Substitutions in a minibinder for a MoaE-like protein

The target is a MoaE-like protein from Autographiviridae, possibly a single domain of it: MDIAQINFPINDNDGVKLKAPLLIQKELCSQFGGCTAYDGAGSWINDNGKLYAEPVKIIQTAFKNNAKNRLFLKNLVKKYGKLSRQEAVYLSINNKADIINIK

The starting binder is a minibinder of 83 residues: SKRKKLRRIRLSRPKKKNGKEVMLTYIVEIYENEDGTYSLDSFSSDGEDSYDYPETFETLEEVKADIKNSIEDDFPDYIDEIN

Predicted structure:
Amino acid sequence: MDIAQINFPINDNDGVKLKAPLLIQKELCSQFGGCTAYDGAGSWINDNGKLYAEPVKIIQTAFKNNAKNRLFLKNLVKKYGKLSRQEAVYLSINNKADIINIK
Amino acid sequence: SKRKKLRRIRLSRPKKKNGKEVMLTYIVEIYENEDGTYSLDSFSSDGEDSYDYPETFETLEEVKADIKNSIEDDFPDYIDEIN
């Protein structure tokens, strides 16, 4: 069993709470038998050198690390990224981070 | 690279996903590294998304186990070809 992690914003750009962090947890519980989530902050510096920070839900799950389950995780991230109008969503598998672009 | 390519496997088949037919693809390349470890470069796709997943293993048996775990549900007829 390996660890996957999704970092997902808690609020939309208008400050309204997103439903996706809870729905992601429910899908991970259904698919992999459980997950652990806790609050964190994502920070970055934009092209003008300005620091931005936003609250995120850090969602971890233990999973069988195979091709099918890796595709499931990427599809899950893209589904809720699109529903939540995100430009990108963080996914890592065994601490190998990937920024998933949402189109 | 000074690694030695041992094998390449490509598997594809149609599958229904959410009422649509998609093409499921699984491609791996297996290498023996100079230090005696093995590299497995995996590519998988469900027609909508794809995932590149390189990994290094200590033994060839671990490589074979990873491949079998990735194909057992969707390509069961090919399990015996991994030995």

The site centers on a target helix bearing A67, K68, R70, L71, K74, N75 and K78. It extends to the loop residues K64, N65 and N66 and the strand residues L91, I93 and K96. The binder meets this lysine-rich surface mainly with its fourth strand, the loop before it and a helix. All structures and binding effects here are model predictions, so experiments might show something different. Each mutant is compared with the baseline, meaning the best design up to that point.

1. What does S42V do on the binder's third strand? The mutant ranks far lower than the baseline. S42 only grazes the target's R70, yet with valine the model cannot place the binder with confidence. So faint a contact does not explain so large a drop.

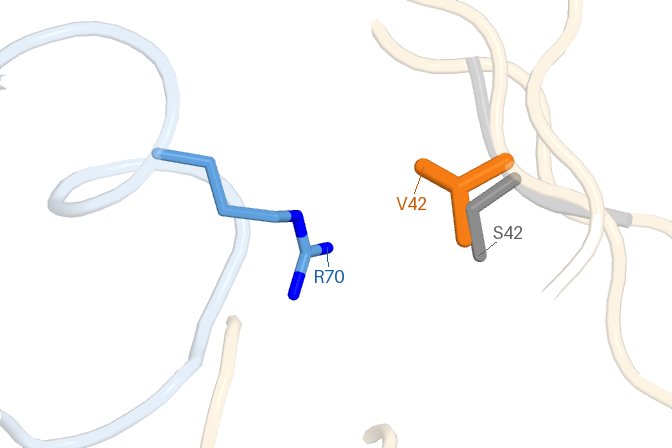
S42V near the target's R70, laid onto the baseline pose, with the old side chain in gray, the new one in orange and target residues in blue. In every panel, a dashed line is a polar contact in that particular model; the text counts only contacts that most of the models share.

2. How does D49L fare in the binder's loop? It is far inferior by the score. D49 lies against the target's K74 and K78 and forms a salt bridge with K78, while the mutant has no dependable pose. A neutral, oily leucine is probably a poor partner for this positively charged patch.

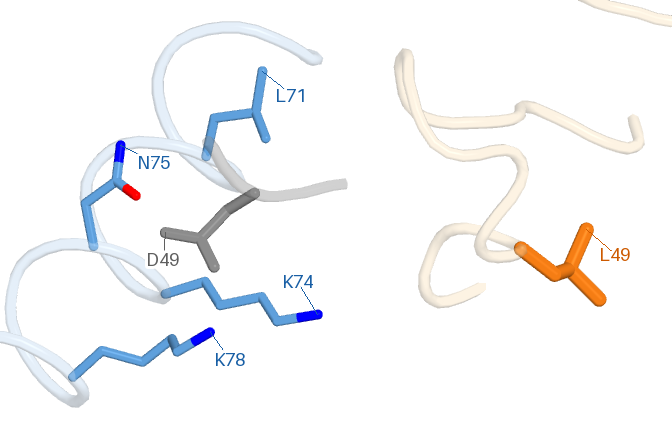
D49L laid onto the baseline pose, with the target's L71, K74, N75 and K78.

3. What comes of S70V in the binder's helix? This mutant ranks much worse. S70 sits against the target's A67 and hydrogen-bonds to its backbone, and with valine the binding mode becomes uncertain. Valine has no hydroxyl for that bond, and its branched shape may also crowd the spot.

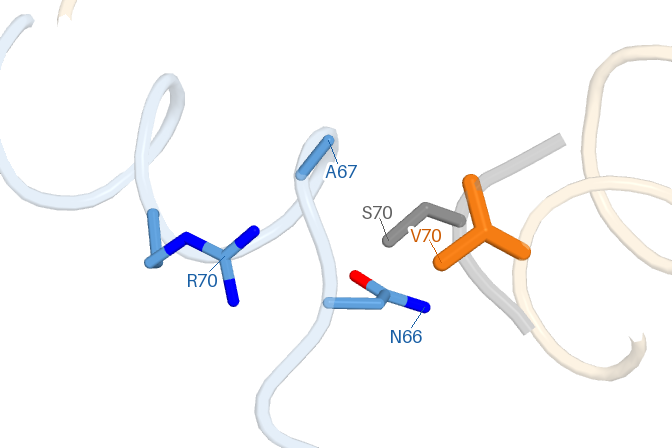
S70V superimposed on the baseline pose, beside the target's N66, A67 and R70.

4. What is the effect of E55D on the binder's fourth strand? The design ranks far lower. E55 forms a salt bridge with the target's K96, but the aspartate version yields no reliable complex. The charge is the same, so the cause may be aspartate's shorter reach or its weaker preference for strands.

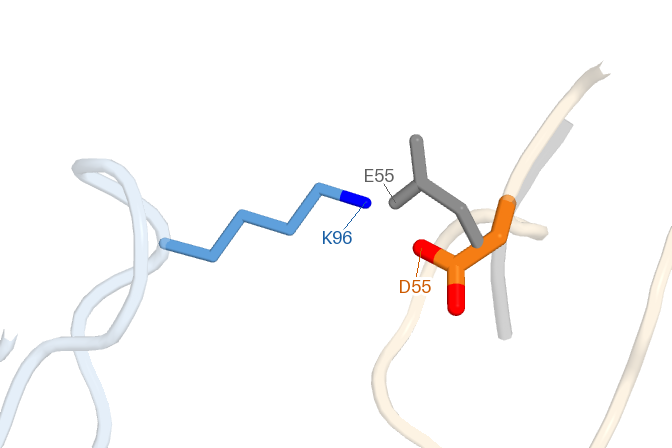
E55D and the target's K96, shown on the baseline pose.

5. How does the binder respond to S42P? It ranks much worse, with no convincing placement on the target. Serine's light touch on the target's R70 offers little explanation. Proline lacks a backbone NH and could disturb the strand, but valine fares badly here too, so the position may need something small or polar.

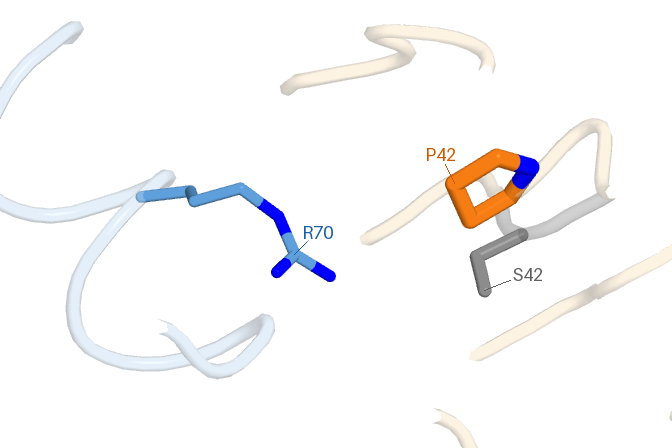
S42P with the target's R70.

6. Where does D73V, in the binder's helix, leave the design? It is inferior by the score. D73 forms a salt bridge with the target's K68, which valine merely brushes. Binder D49 also loses contact with the target's K74, and binder N69 loses its backbone hydrogen bond to the target's N66. Removing the charge pair plausibly loosens this edge of the interface.

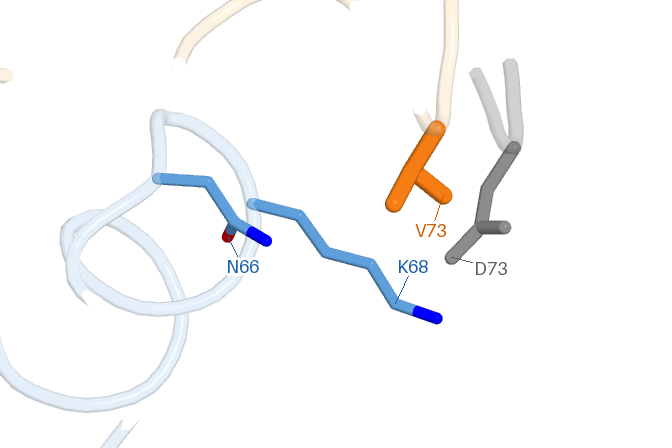
D73V beside the target's N66 and K68.

7. What happens with D46L in the binder's loop? The mutant falls to a far lower rank. D46 rests on the target's L71 and hydrogen-bonds to N75, whereas the leucine version has no trustworthy pose. Leucine might seem a natural neighbor for L71, but it cannot make the bond to N75, which may matter more.

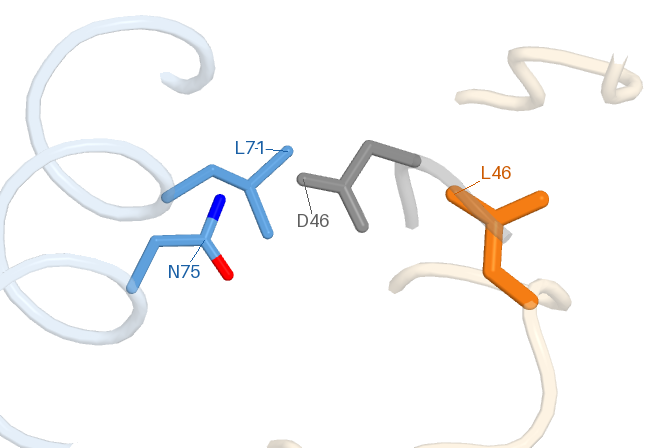
D46L laid onto the baseline pose, near the target's L71 and N75.

8. What does D49W do in the same loop? It ranks far worse, and the model finds no clear way to seat it. Tryptophan can stack against lysine side chains, but it cannot replace aspartate's salt bridge to the target's K78. Together with the leucine result, this suggests that the position prefers a small polar or acidic residue to hydrophobic bulk.

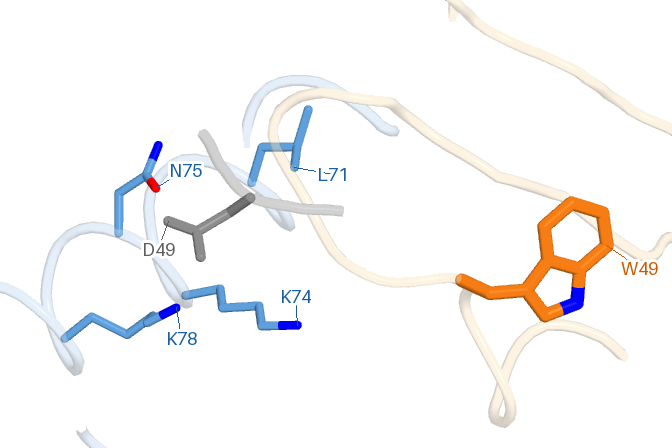
D49W on the baseline pose, with the target's L71, K74, N75 and K78.

9. How does S70I compare with the baseline? By the score it is greatly inferior. Serine's hydrogen bond to the backbone of the target's A67 is impossible for isoleucine, and no firm pose emerges. As with valine, the missing hydroxyl, the added bulk or both could be responsible.

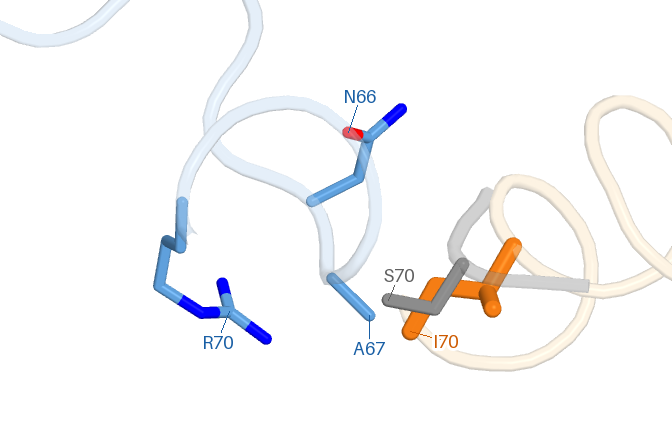
S70I overlaid on the baseline pose, next to the target's N66, A67 and R70.

10. What follows from S45W on the binder's third strand? The mutant ranks about level with the baseline and is not adopted. Serine and tryptophan alike only skim the target's L71, so the large ring adds no real packing. Binder D66 gains a salt bridge with the target's R70, while binder D49 loses its packing on K74 and binder Y53 its packing on N65 and I93. These shifts may roughly cancel.

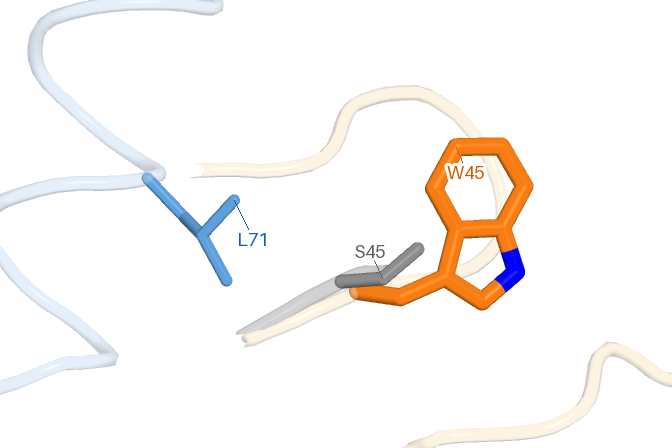
S45W with the target's L71.

11. How does D73S turn out? It ranks lower. Aspartate's salt bridge with the target's K68 gives way to a marginal contact. Since polar serine and nonpolar valine both fall short, the negative charge is probably what this position contributes.

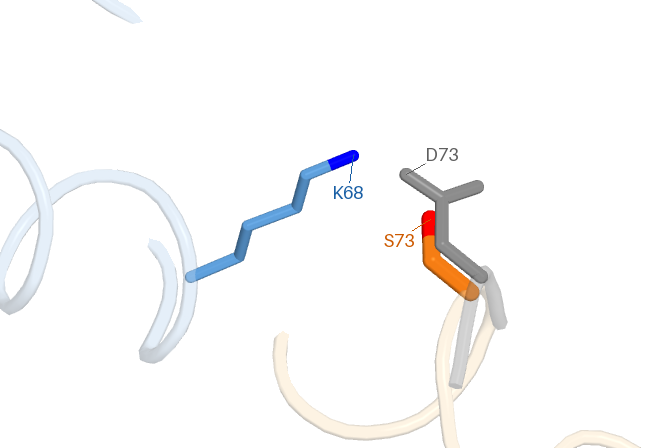
D73S and the target's K68.

12. What does S50W do on the binder's fourth strand? The design is far inferior by the score. S50 makes a backbone hydrogen bond with the target's K74, and the mutant cannot be positioned reliably. Tryptophan has the same backbone atoms, so its bulk may be preventing the close approach that the bond requires.

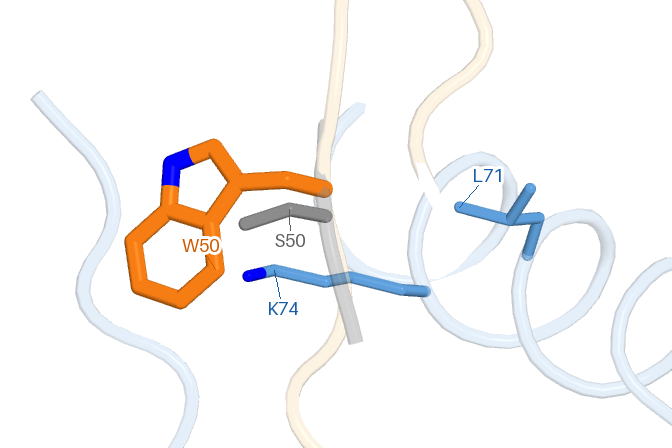
S50W near the target's L71 and K74.

13. What is the result of S70T? It ranks much lower, with its place on the target left uncertain. Threonine keeps a hydroxyl that could in principle bond to the backbone of the target's A67, as serine's does. Like valine and isoleucine, however, it branches right next to the backbone. The likeliest common explanation is that this helix position cannot accommodate that extra bulk.

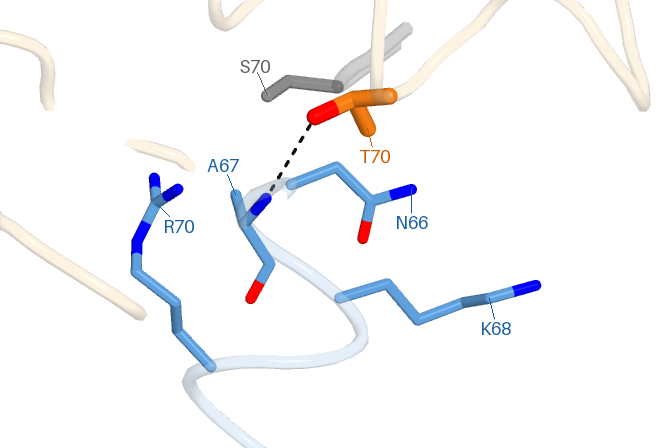
S70T among the target's N66, A67, K68 and R70.

14. How does K17Y fare on the binder's first strand? The mutant ranks worse. K17 has only a glancing contact with the target's N75, and tyrosine makes no lasting contact at all. Binder P54 also loses its backbone hydrogen bond to the target's K96. The cost may be indirect, as the contacts at position 17 explain little.

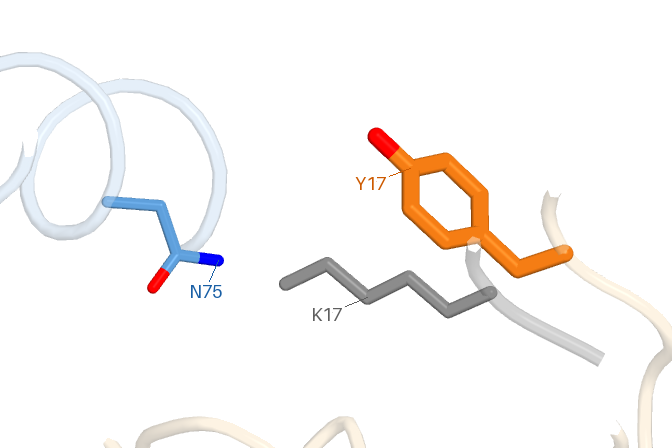
K17Y with the target's N75.

15. What comes of Y51F on the binder's fourth strand? It is superior by the score and becomes the baseline. Phenylalanine lies against the target's R70, K74 and I93, just as tyrosine does, so the contacts alone do not account for the gain. One possibility is that the surface formed by I93 and the hydrocarbon stems of R70 and K74 suits a ring without a polar hydroxyl.

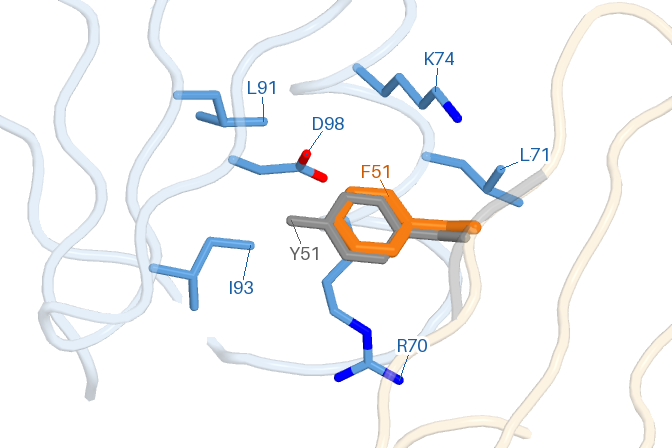
Y51F with the target's R70, L71, K74, L91, I93 and D98.

16. What does S44V do on the binder's third strand? It ranks higher and joins Y51F in the baseline. Serine scarcely reaches the target's A67 and L71, whereas valine packs against both. Valine suits strands, and covering this hydrophobic patch probably explains the improvement. Binder D49 also trades its salt bridge with the target's K78 for a hydrogen bond to N75, so that particular charge pair appears dispensable.

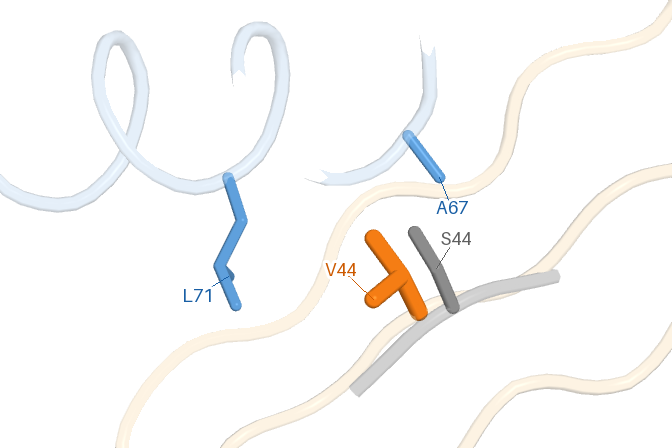
S44V beside the target's A67 and L71.

17. Where does P54T, on the binder's fourth strand, leave the design? It ranks lower than the S44V+Y51F baseline. In that baseline P54 is only just in contact with the target's K96, and threonine makes a backbone hydrogen bond to it. However, the neighboring binder Y53 no longer packs against the target's N65. Proline's rigidity may help hold Y53 in place, which could be worth more than the added bond.

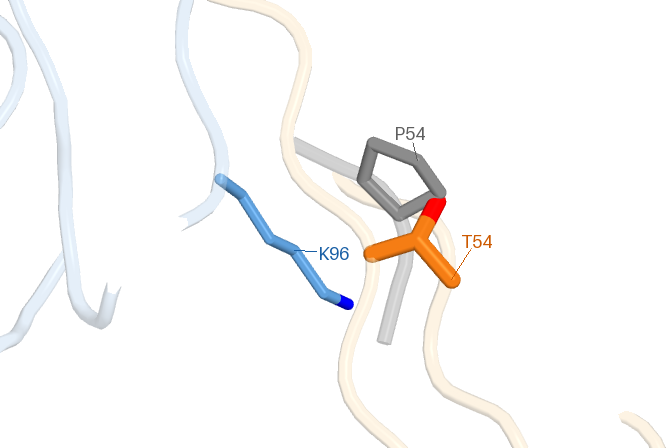
P54T and the target's K96.

18. What is the effect of D46E? The mutant ranks far worse. Aspartate rests on the target's L71 and hydrogen-bonds to N75, while the longer glutamate only grazes L71 and loses the bond. Binder D49 gives up its hydrogen bond to N75 and its packing on K78, and binder F51 shifts from the target's L91 to L71. New salt bridges from binder E55 and D66 to the target's K96 and R70 do not make up the difference. Taken with D46L, this suggests that the loop needs aspartate's short polar group, and that charge alone is insufficient.

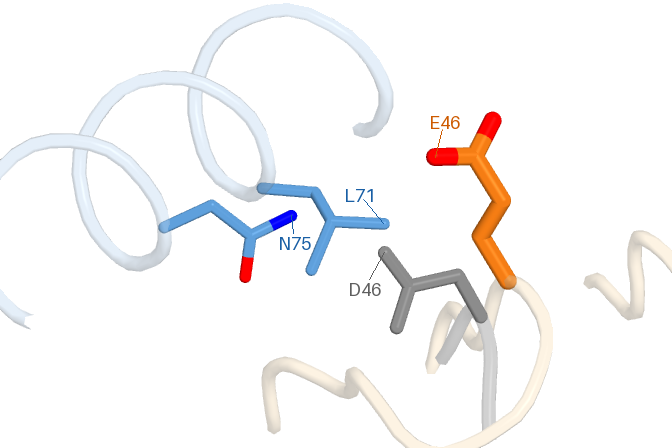
D46E near the target's L71 and N75.

19. How does Y53L fare on the binder's fourth strand? It is far inferior by the score. Y53 hydrogen-bonds to the target's N65 and lies against N65, R70 and I93, and with leucine the model settles on no credible complex. Both the ring and the hydroxyl are removed, so either loss could be to blame.

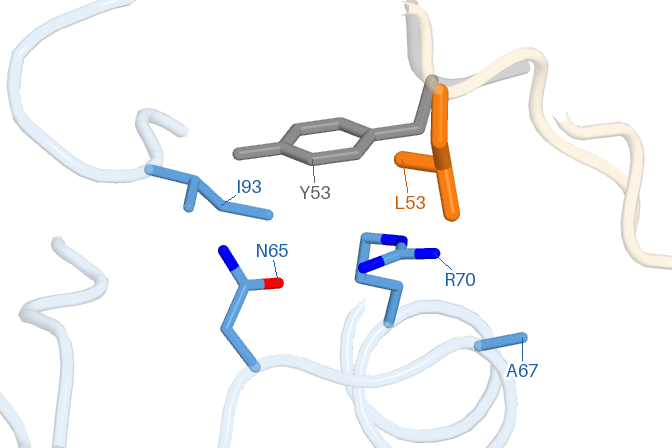
Y53L laid onto the baseline pose, with the target's N65, A67, R70 and I93.

The best design overall is S44V+Y51F, which ranks far higher than the start and has a confidently predicted interface: SKRKKLRRIRLSRPKKKNGKEVMLTYIVEIYENEDGTYSLDSFVSDGEDSFDYPETFETLEEVKADIKNSIEDDFPDYIDEIN

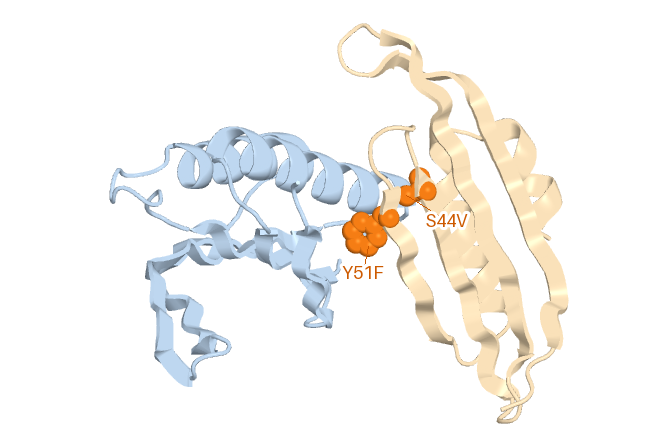
The final complex, with the target in pale blue, the binder in pale orange and the side chains that differ from the start as orange spheres.

For this target, the predictions favor a nonpolar center surrounded by closely fitted polar groups. In the center, valine at binder position 44 covers the target's A67 and L71, and phenylalanine at 51 lies against R70, K74, L91 and I93. Tyrosine at 53 combines similar packing with a hydrogen bond to the target's N65.

Around that center, the predictions favor aspartate at binder positions 46 and 49, both bonding to the target's N75, and at 73, paired with K68. Serine is preferred at 50 and 70, where the binder bonds to the target's K74 and A67. Binder Y26, N69 and E72 also contact the target's A67, N66 and K64 respectively, though no mutant tests them.

The changes to avoid for predicted binding are hydrophobic replacements for those aspartates, loss of the charge at 73, branched side chains at 70, tryptophan at 50 and leucine at 53. Even swapping one acid for the other is costly at 46 and 55, and S42, K17 and P54 outrank the replacements tried despite their faint contacts in the baseline. Added hydrophobicity is favored where it meets the target's nonpolar surface without displacing a polar contact at that position.